# Tuning an antibody against a Hymenobacter hydrolase

The target, a hydrolase from Hymenobacter lapidiphilus: MTPNRHGNYPCPCCGFYTLETPPDNTFDICPVCFWEDDGVQLGNPTYAGGANMLSLEQARQHFAQHGSCEPGMQPHVRRPLADELPD

The starting antibody Fv, numbered sequentially along each chain: VH: EVKLEESGGGLVQPGGSMKLSCVASGFNFKSAFMNWVRQSPEKGLEWVAEIQSKGMGYGTHYAESVKGRFTISRDDSKSSVYLQMNNLRPEDTGIYYCTRGGARGLAYWGQGTLVTVSA VL: DIVLTQSPASLAVSLGQRATISCRASESVIEEGYSLLNWFQQKPGQPPKLLIYSASNLQSGVPARFSGSGSGTDFSLNIHPMEEDDIAMYFCQQNKEIPPTFGGGTKLEIK

Structure prediction before any mutation:
């Protein structure tokens, strides 16, 4: 997995470069979409029931439509910062 | 495994002050939102305060009943969250839990520390 | 604030039978089609433990005899078959808006 020019890695849910290390079951929480990095859900994108309420597939769709990985999280997230964008 | 351990509770007189601490392990503390929730026989479970992650700029929220009297803070280098409680009232009596917020709300809880506010 | 009213306040159930606990919200807890209503179990001397999230989803490690149902404002926690390990307080909790709020609790005992 390739970081952006700022050394940040993409969140599996929203795609913004908010992670300091590659997403690999780290349980880091993305500040842009609130996705928690669960390796079972990353390896099994249809699985709901890991660290996140929605599966990765559902969370990606929810983010695209509503701006967070799942319902109720919009007050707890923010827009990406300049160094969190792809190159 | 997520582990949260509260300390600092005890007996205090009305109008007094107390600071609670919670030490966390088993997750990336700086990326997590942290909360305090209290429990009493009279009021049951009552959310008290939240502090957001470093990535969110450490924003805070408070229950109306404690706003202006309580301050939540954190030290990411010590994986710790704190609750400074001032001008304590008898209705603040209860067990205070440290919780980690997540996609499923308040999923992880410490064992609690007892605060008794009594003359 | 969203007020959660639980009933009954206390319930005694024979081993192997069905226990049903109700939670009613003062306003809808639906956000984008999801009911943001959770259930917690609390045994004496322990912190609350998450059982059910988003009305009906079983938390990892929770036995299948626990189930949740309902939507919007009216919710139920169901335990079948009742076991000795299930003697506890049970709380509903909404996560739709700040402040998150809890129900008053239901004490579950063996008859």
């Amino acid at each position: 997995m390739t970081p952006n020019r700022h050394g940040n890695y993409p969140c599996p849910c929203c795609g913004f470069y908010t992670l300091e290390t590659p997403p690999d079951n780290t349980f880091d929480i993305c500040p842009v979409c609130f996705w928690e990095d669960d390796g079972v859900q990353l390896g099994n994108p249809t699985y709901a029931g890991g660290a996140n309420m929605l599966s990765l597939e559902q969370a990606r769709q929810h983010f695209a439509q509503h701006g967070s990985c799942e319902p109720g999280m919009q007050p707890h997230v923010r827009r990406p910062l300049a160094d969190e964008l792809p190159d | 495994e997520v582990k949260l351990e509260e300390s600092g509770g005890g007996l205090v007189q009305p109008g007094g002050s107390m600071k609670l601490s919670c030490v966390a392990s088993g997750f990336n503390f700086k990326s997590a939102f942290m909360n305090w929730v209290r429990q009493s026989p009279e009021k049951g479970l009552e959310w008290v305060a939240e502090i957001q992650s470093k990535g969110m700029g450490y924003g805070t929220h408070y229950a109306e009943s404690v706003k202006g009297r309580f301050t939540i803070s954190r030290d990411d280098s010590k994986s710790s969250v704190y609750l400074q409680m001032n001008n304590l009232r008898p209705e603040d009596t209860g067990i205070y839990y440290c919780t980690r917020g997540g996609a499923r709300g308040l999923a992880y809880w410490g064992q609690g520390t007892l605060v008794t506010v009594s003359a | 604030d969203i007020v959660l009213t639980q009933s009954p306040a206390s319930l005694a159930v024979s081993l192997g039978q069905r226990a049903t606990i109700s939670c009613r919200a003062s306003e809808s807890v639906i956000e984008e089609g999801y009911s943001l209503l959770n259930w917690f179990q609390q045994k004496p001397g322990q912190p609350p433990k998450l059982l059910i999230y988003s009305a009906s989803n079983l938390q990892s490690g929770v036995p299948a005899r626990f189930s949740g149902s309902g939507s919007g404002t009216d919710f139920s926690l169901n335990i079948h078959p009742m076991e000795e390990d299930d003697i506890a307080m049970y709380f509903c909790q909404q996560n739709k808006e700040i402040p998150p709020t809890f129900g008053g609790g239901t004490k579950l005992e063996i008859k």

All structures and binding outcomes here are computed, not measured.

## Step 1: Heavy-chain R100T

Heavy-chain R100T is expected to weaken the complex severely. Arg100, in CDR-H3, forms a salt bridge with Glu36 on a target strand. Threonine is short and uncharged, so it cannot replace that pairing. The mutant has no reliable predicted placement on the target, which suggests the arginine is an anchor. We keep it.

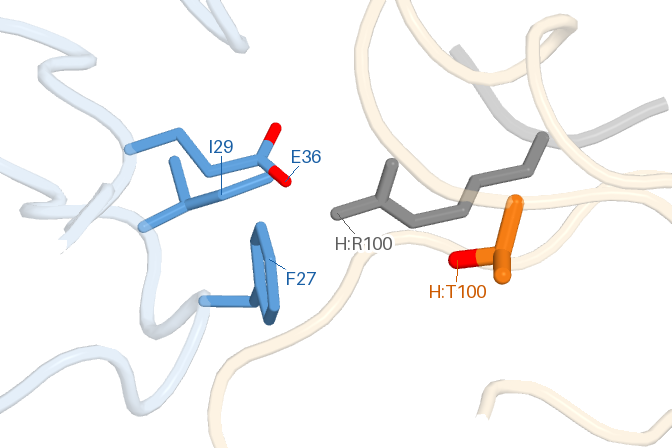
Heavy-chain R100T beside target Phe27, Ile29 and Glu36, with the old side chain gray, the new one orange and target residues blue. Only one of the repeated predictions is pictured each time, with dashes for its possible hydrogen bonds; only those that persist from model to model count as bonds in the text.

## Step 2: Heavy-chain K30R and light-chain S60H

The variant with heavy-chain K30R and light-chain S60H is predicted to bind about as well as the starting design. In CDR-H1, arginine preserves the salt bridge that Lys30 makes with target Glu20, so either positive side chain seems to serve. Position 60, in CDR-L2, has no consistent contact with the target as serine or histidine. Neither mutation is kept.

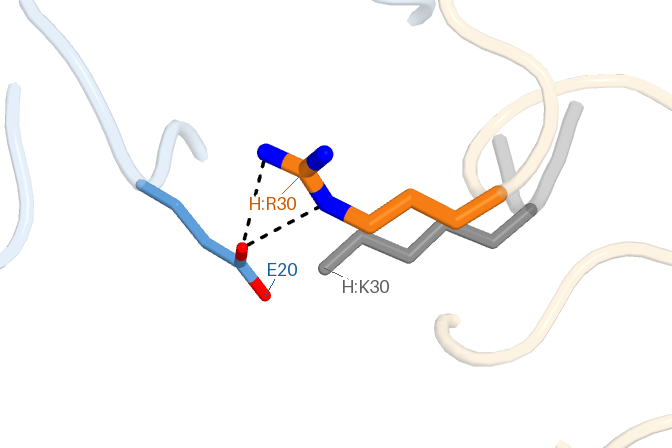
Heavy-chain K30R with target Glu20.

## Step 3: Heavy-chain S31L and F33K

With heavy-chain S31L and F33K, predicted binding is far weaker. Both sit in CDR-H1, where Ser31 lies against target Ile29 and hydrogen-bonds to its backbone, while Phe33 rests on target Phe34 and His76.

The mutant's position is too uncertain to read new contacts from. Leucine lacks serine's hydroxyl, and lysine brings a charge into a cluster of rings. Either could be responsible, and both are dropped.

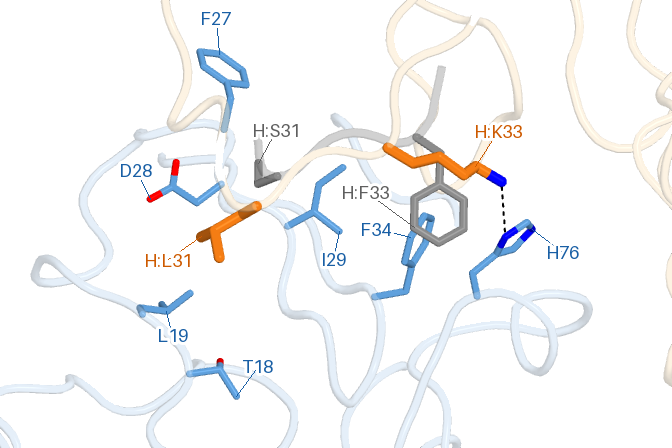
Heavy-chain S31L and F33K among target residues including Ile29, Phe34 and His76.

## Step 4: Light-chain E32Y and L36D

Carrying light-chain E32Y and L36D in CDR-L1, the antibody is expected to attach less firmly. Glu32 hydrogen-bonds to target His62, His66 and Gln74, all in helices. Tyrosine lies against His66 and Gln74 but makes none of those bonds. Leu36 grazes target Pro71 and Gly72, a contact that aspartate loses.

The cost could come from the missing bonds or from a new charge near a nonpolar patch. The starting design stays.

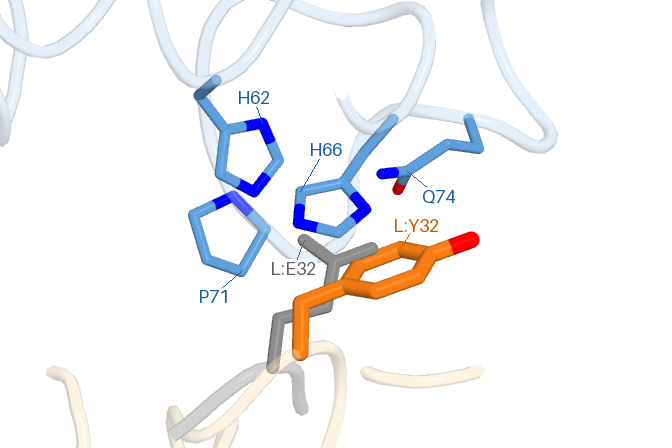
Light-chain E32Y with target His62, His66, Pro71 and Gln74.

## Step 5: Heavy-chain G55L and M56Q

For heavy-chain G55L and M56Q in CDR-H2, the prediction is looser binding. Leu55 retains glycine's backbone hydrogen bond to target Arg78 and adds contact with Pro31. Met56, however, nestles among target Pro31, His76, Val77 and Arg78, and glutamine trades all that for a hydrogen bond to the His76 backbone.

Elsewhere, light-chain Glu31 gains a bond to the target Gly72 backbone, and light-chain Glu32 loses its bond to Gln74. Losing methionine's nonpolar fit is a plausible cause, though this pair cannot prove it. Both mutations are discarded.

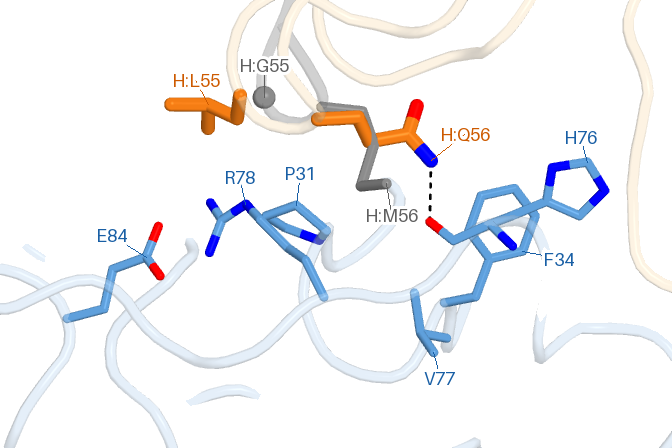
Heavy-chain G55L and M56Q near target Pro31, His76, Val77 and Arg78.

## Step 6: Heavy-chain R100T and light-chain Y34M

Heavy-chain R100T with light-chain Y34M is expected to weaken the complex. The first again removes the partner of target Glu36. The second removes a CDR-L1 ring that lies against target Leu54 and Pro71.

As in step 1, no dependable binding arrangement emerges. The drop is smaller this time, but without trustworthy contacts we cannot say why. Neither mutation is kept.

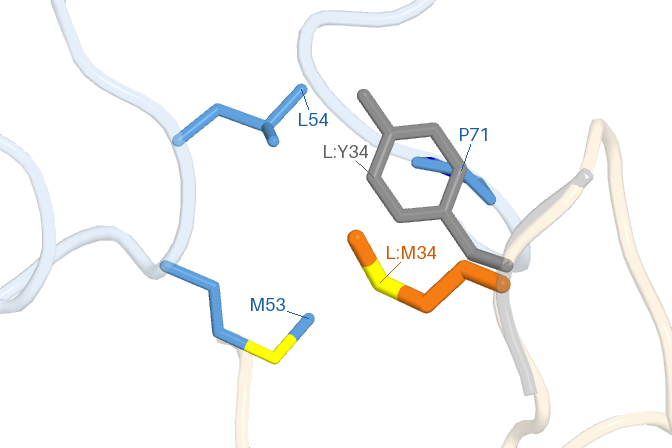
Light-chain Y34M with target Met53, Leu54 and Pro71.

## Step 7: Light-chain Y34R and I98V

The light-chain Y34R and I98V variant is modelled as an equivalent binder. Arg34 keeps tyrosine's contact with target Pro71 and touches Met53 in place of Leu54, perhaps using its long hydrocarbon stem. In CDR-L3, the shorter Val98 no longer reaches target His76.

Hydrogen bonds from heavy-chain Asn28 to target Asp28 and from light-chain Glu32 to target Gln74 also disappear. These losses appear tolerable, but the starting design remains the best design so far.

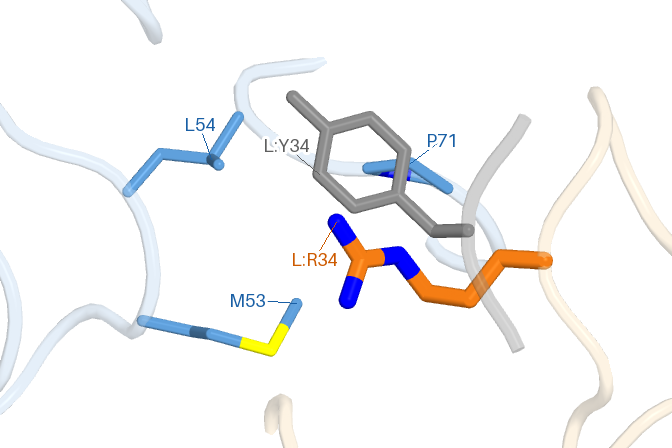
Light-chain Y34R with target Met53, Leu54 and Pro71.

## Step 8: Heavy-chain A103P

In the heavy-chain A103P variant, predicted binding is stronger. Ala103, in CDR-H3, only brushes target Phe34, Ala51, Asn52, Met53, Glu70 and Met73. Proline sits snugly against Phe34, Glu36 and Asn52, and neighboring heavy-chain Arg104 gains a hydrogen bond to the target Ala48 backbone.

Proline's ring probably fills the space better, and its restricted backbone may steady the loop. This becomes the best design so far.

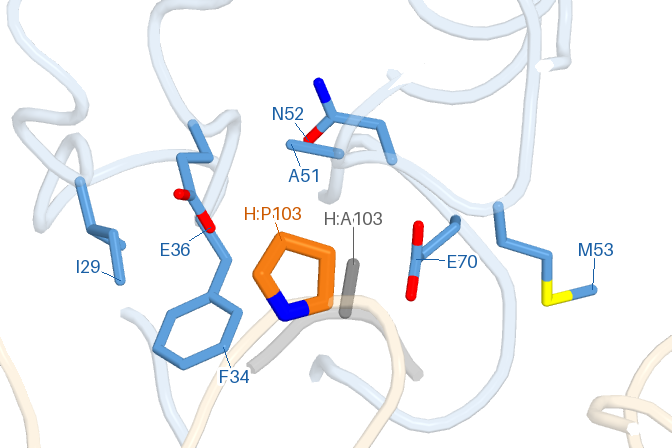
Heavy-chain A103P among target residues including Phe34, Glu36 and Asn52.

## Step 9: Heavy-chain G55R

Carrying heavy-chain G55R, the antibody should attach about as firmly as the best design so far, according to the prediction. Arginine keeps the backbone bond to target Arg78 and adds a salt bridge with Asp28, a hydrogen bond to the Thr18 backbone and contact with Pro31.

Heavy-chain Ser31 gains contact with target Ile29, but heavy-chain Met56 slips off target His76 and light-chain Tyr34 leaves target Met53. The gains and losses may cancel, so Gly55 stays. Room for arginine here also points toward M56Q as the trouble in step 5.

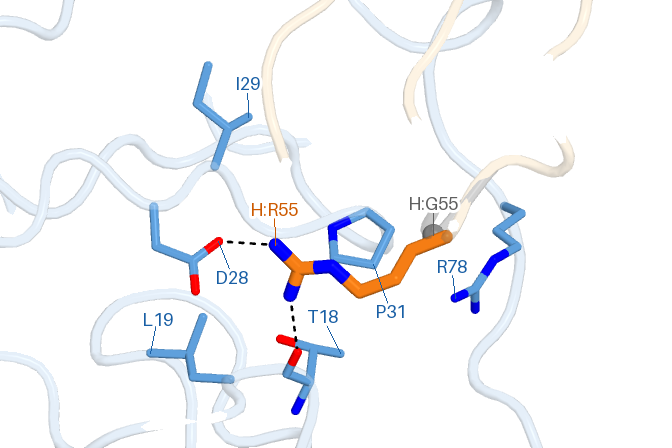
Heavy-chain G55R near target Thr18, Asp28, Pro31 and Arg78.

## Step 10: Light-chain N95G

For light-chain N95G, predicted binding is about the same. Asn95, in CDR-L3, just skims target Met73, and glycine makes no lasting contact. Heavy-chain Ser31 again settles against target Ile29. The asparagine seems to contribute little, but removing it brings no benefit, so it stays.

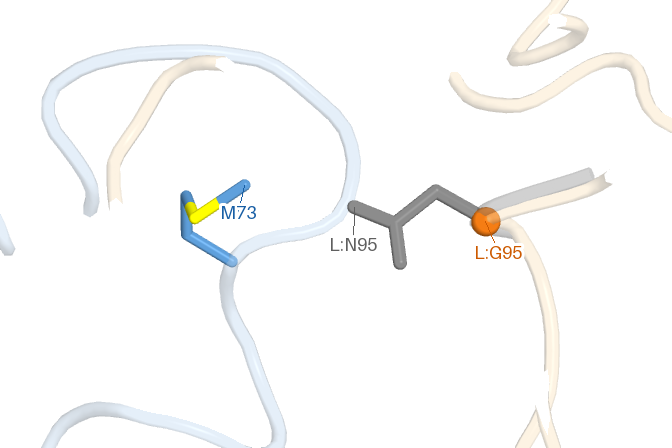
Light-chain N95G with target Met73.

## Step 11: Heavy-chain R104K and light-chain E32Y

Heavy-chain R104K with light-chain E32Y is expected to strengthen the complex. In CDR-H3, Arg104 hydrogen-bonds to the backbone of a target loop at Ala48, Gly50 and Asn52. Lysine keeps only the Gly50 bond but lies along Ala51, Asn52 and Met53. Light-chain Tyr32 gives up glutamate's bond to target His62 while still contacting His62, His66 and Pro71.

Light-chain Glu31 and Tyr53 gain bonds to the target backbone at Gly72 and Ala48, respectively, while light-chain Tyr34 loses touch with target Met53. Both mutations carry forward, though neither can claim the credit alone. E32Y also featured in step 4, so that loss may have come from L36D or from the different background.

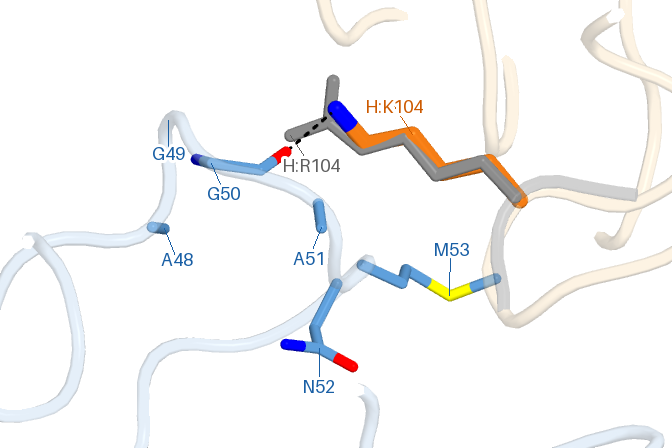
Heavy-chain R104K beside the target loop from Ala48 to Met53.

## Step 12: Heavy-chain G101L

The heavy-chain G101L variant is modelled as an improved binder. Gly101, in CDR-H3, has only a glancing contact with target Ile29. Leucine reaches target Phe34 and His76, the same rings that heavy-chain Phe33 leans on, and probably fills a gap with nonpolar surface.

Heavy-chain Lys104 also gains a bond to the target Gly49 backbone. Heavy-chain Ser31 loses contact with target Asp28, and light-chain Tyr53 loses its bond to target Ala48. Leu101 joins the best design so far.

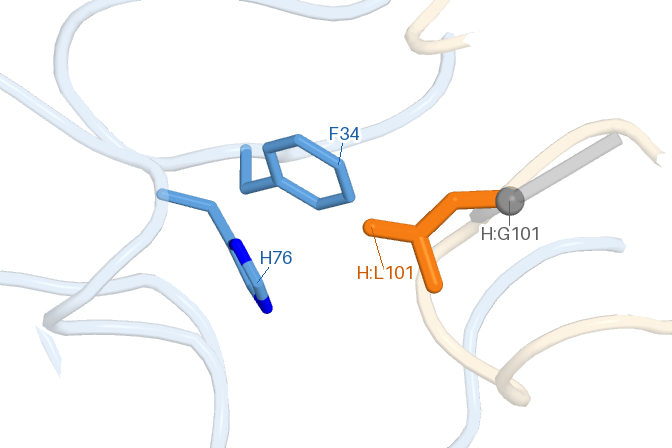
Heavy-chain G101L with target Phe34 and His76.

## Step 13: Heavy-chain P103A and light-chain Y32G

With heavy-chain P103A and light-chain Y32G, predicted binding is weaker. Ala103 touches target Asn52 and Glu70 but gives up proline's fit against Phe34 and Glu36. Gly32 hardly reaches target His62 and His66, and loses Pro71.

On the heavy chain, Ser31 gains contacts with target Asp28 and Ile29, but Asn28, Arg100 and Lys104 lose hydrogen bonds to target Asp28, Phe27 and Gly49, respectively. Given step 8, removing proline likely explains at least part of the decline. Both mutations are dropped.

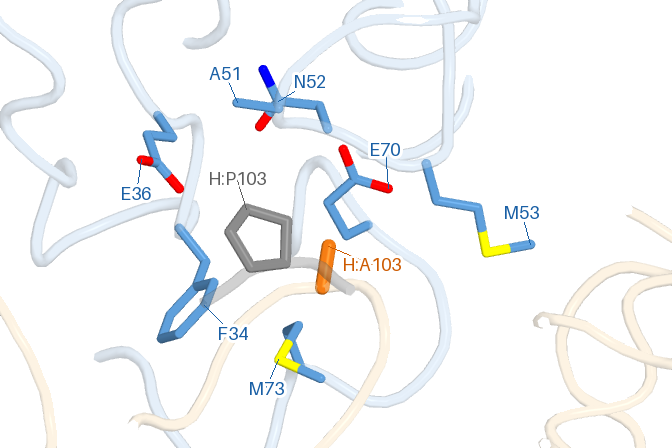
Heavy-chain P103A near target Phe34, Glu36, Asn52 and Glu70.

## Step 14: Light-chain N95S

Carrying light-chain N95S, the antibody is expected to attach with similar firmness. Asparagine and serine both just graze target Gly72, and heavy-chain Lys104 loses its bond to the target Gly49 backbone at no evident cost. As in step 10, position 95 looks peripheral. Asn95 stays.

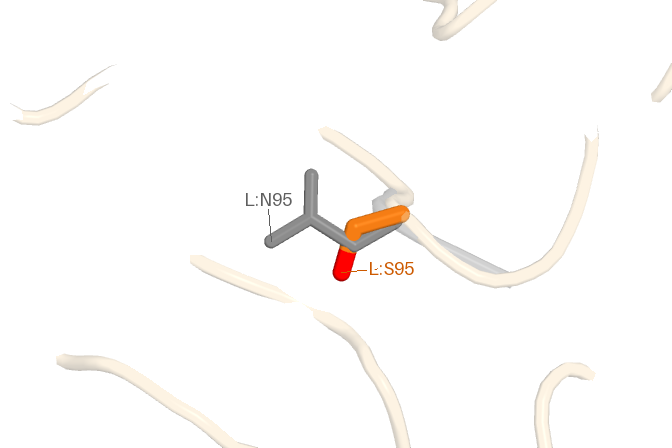
Light-chain N95S, with no target residue close enough to be drawn.

## Step 15: Light-chain Y32A and Y53V

For light-chain Y32A and Y53V, predicted binding matches the best design so far. Ala32 retains contact with target His66 but loses His62 and Pro71. In the framework, Val53 touches target Met53 as tyrosine did.

Light-chain Asn57 gains contact with target Met53, and heavy-chain Ser31 with target Asp28. Heavy-chain Met56 loses target His76, and light-chain Glu31 loses target Pro71. Neither tyrosine ring appears essential, which hints that Tyr32's bulk was not behind the gain in step 11. The pair is not kept.

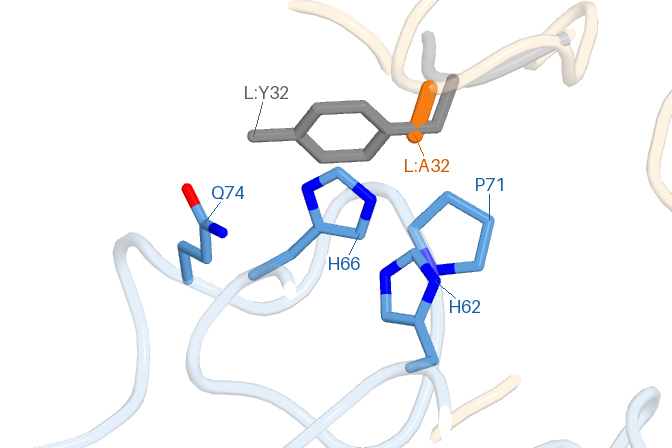
Light-chain Y32A with target His62, His66, Pro71 and Gln74.

## Step 16: Heavy-chain N28T

Heavy-chain N28T is expected to leave binding essentially unchanged. In CDR-H1, threonine still lies against target Asp28 but hydrogen-bonds to the Thr26 backbone instead. Heavy-chain Ser31 picks up a bond to target Asp28 and contact with Ile29, which may compensate. Asn28 stays.

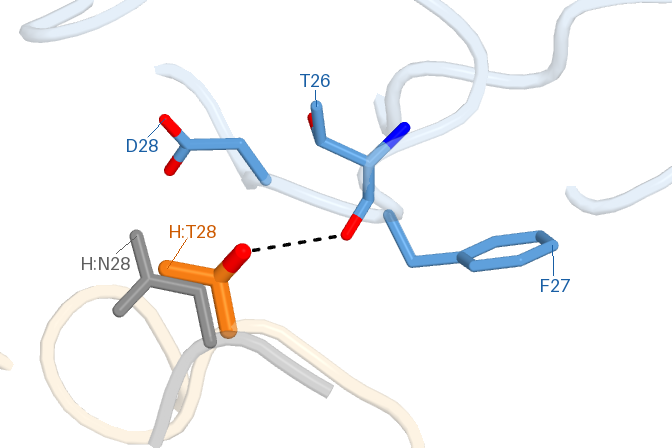
Heavy-chain N28T with target Thr26, Phe27 and Asp28.

## The final design

The best design overall comes from step 12 and carries heavy-chain G101L, A103P and R104K with light-chain E32Y. It is predicted to bind far better than the starting antibody, with a confidently modelled interface.

Its sequence: VH: EVKLEESGGGLVQPGGSMKLSCVASGFNFKSAFMNWVRQSPEKGLEWVAEIQSKGMGYGTHYAESVKGRFTISRDDSKSSVYLQMNNLRPEDTGIYYCTRLGPKGLAYWGQGTLVTVSA VL: DIVLTQSPASLAVSLGQRATISCRASESVIEYGYSLLNWFQQKPGQPPKLLIYSASNLQSGVPARFSGSGSGTDFSLNIHPMEEDDIAMYFCQQNKEIPPTFGGGTKLEIK

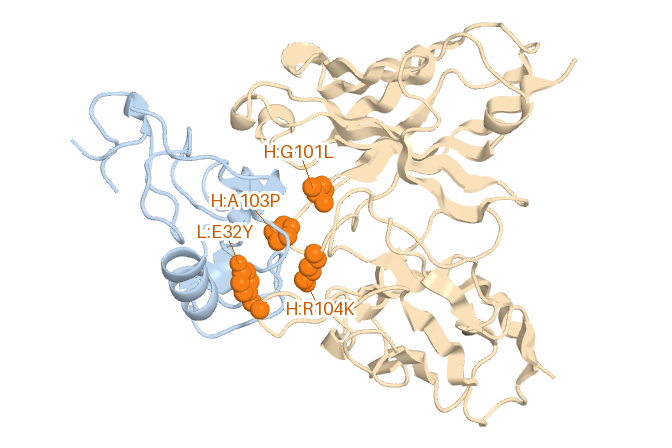
The final complex, with the target pale blue, the antibody pale orange and the side chains that differ from the start as orange spheres.

## What this target wants

The predictions favor a CDR-H3 that combines charge with a close nonpolar fit. Heavy-chain Arg100 pairs with target Glu36, Leu101 covers target Phe34 and His76, and Pro103 fits against target Phe34, Glu36 and Asn52. Heavy-chain Lys104 suits the backbone of the target's Gly49–Gly50 loop, though it was only tested alongside another mutation.

Around that core, they favor keeping the heavy chain's small polar Ser31 by target Ile29, aromatic Phe33 by target Phe34 and His76, and nonpolar Met56 between target Pro31 and Val77. Either lysine or arginine at heavy-chain 30 can meet target Glu20. Light-chain positions 32, 34, 53, 60, 95 and 98 look more forgiving, as do heavy-chain 28 and 55, where extra polar contacts brought no predicted gain.

The clearest thing to avoid is losing heavy-chain Arg100. Paired mutations also counsel against a bulky residue at heavy-chain 31, a charge at heavy-chain 33, a polar replacement for heavy-chain Met56 and an acid at light-chain 36. The clearest predicted gains come from filling the space around target Phe34 while leaving the salt bridge to target Glu36 intact.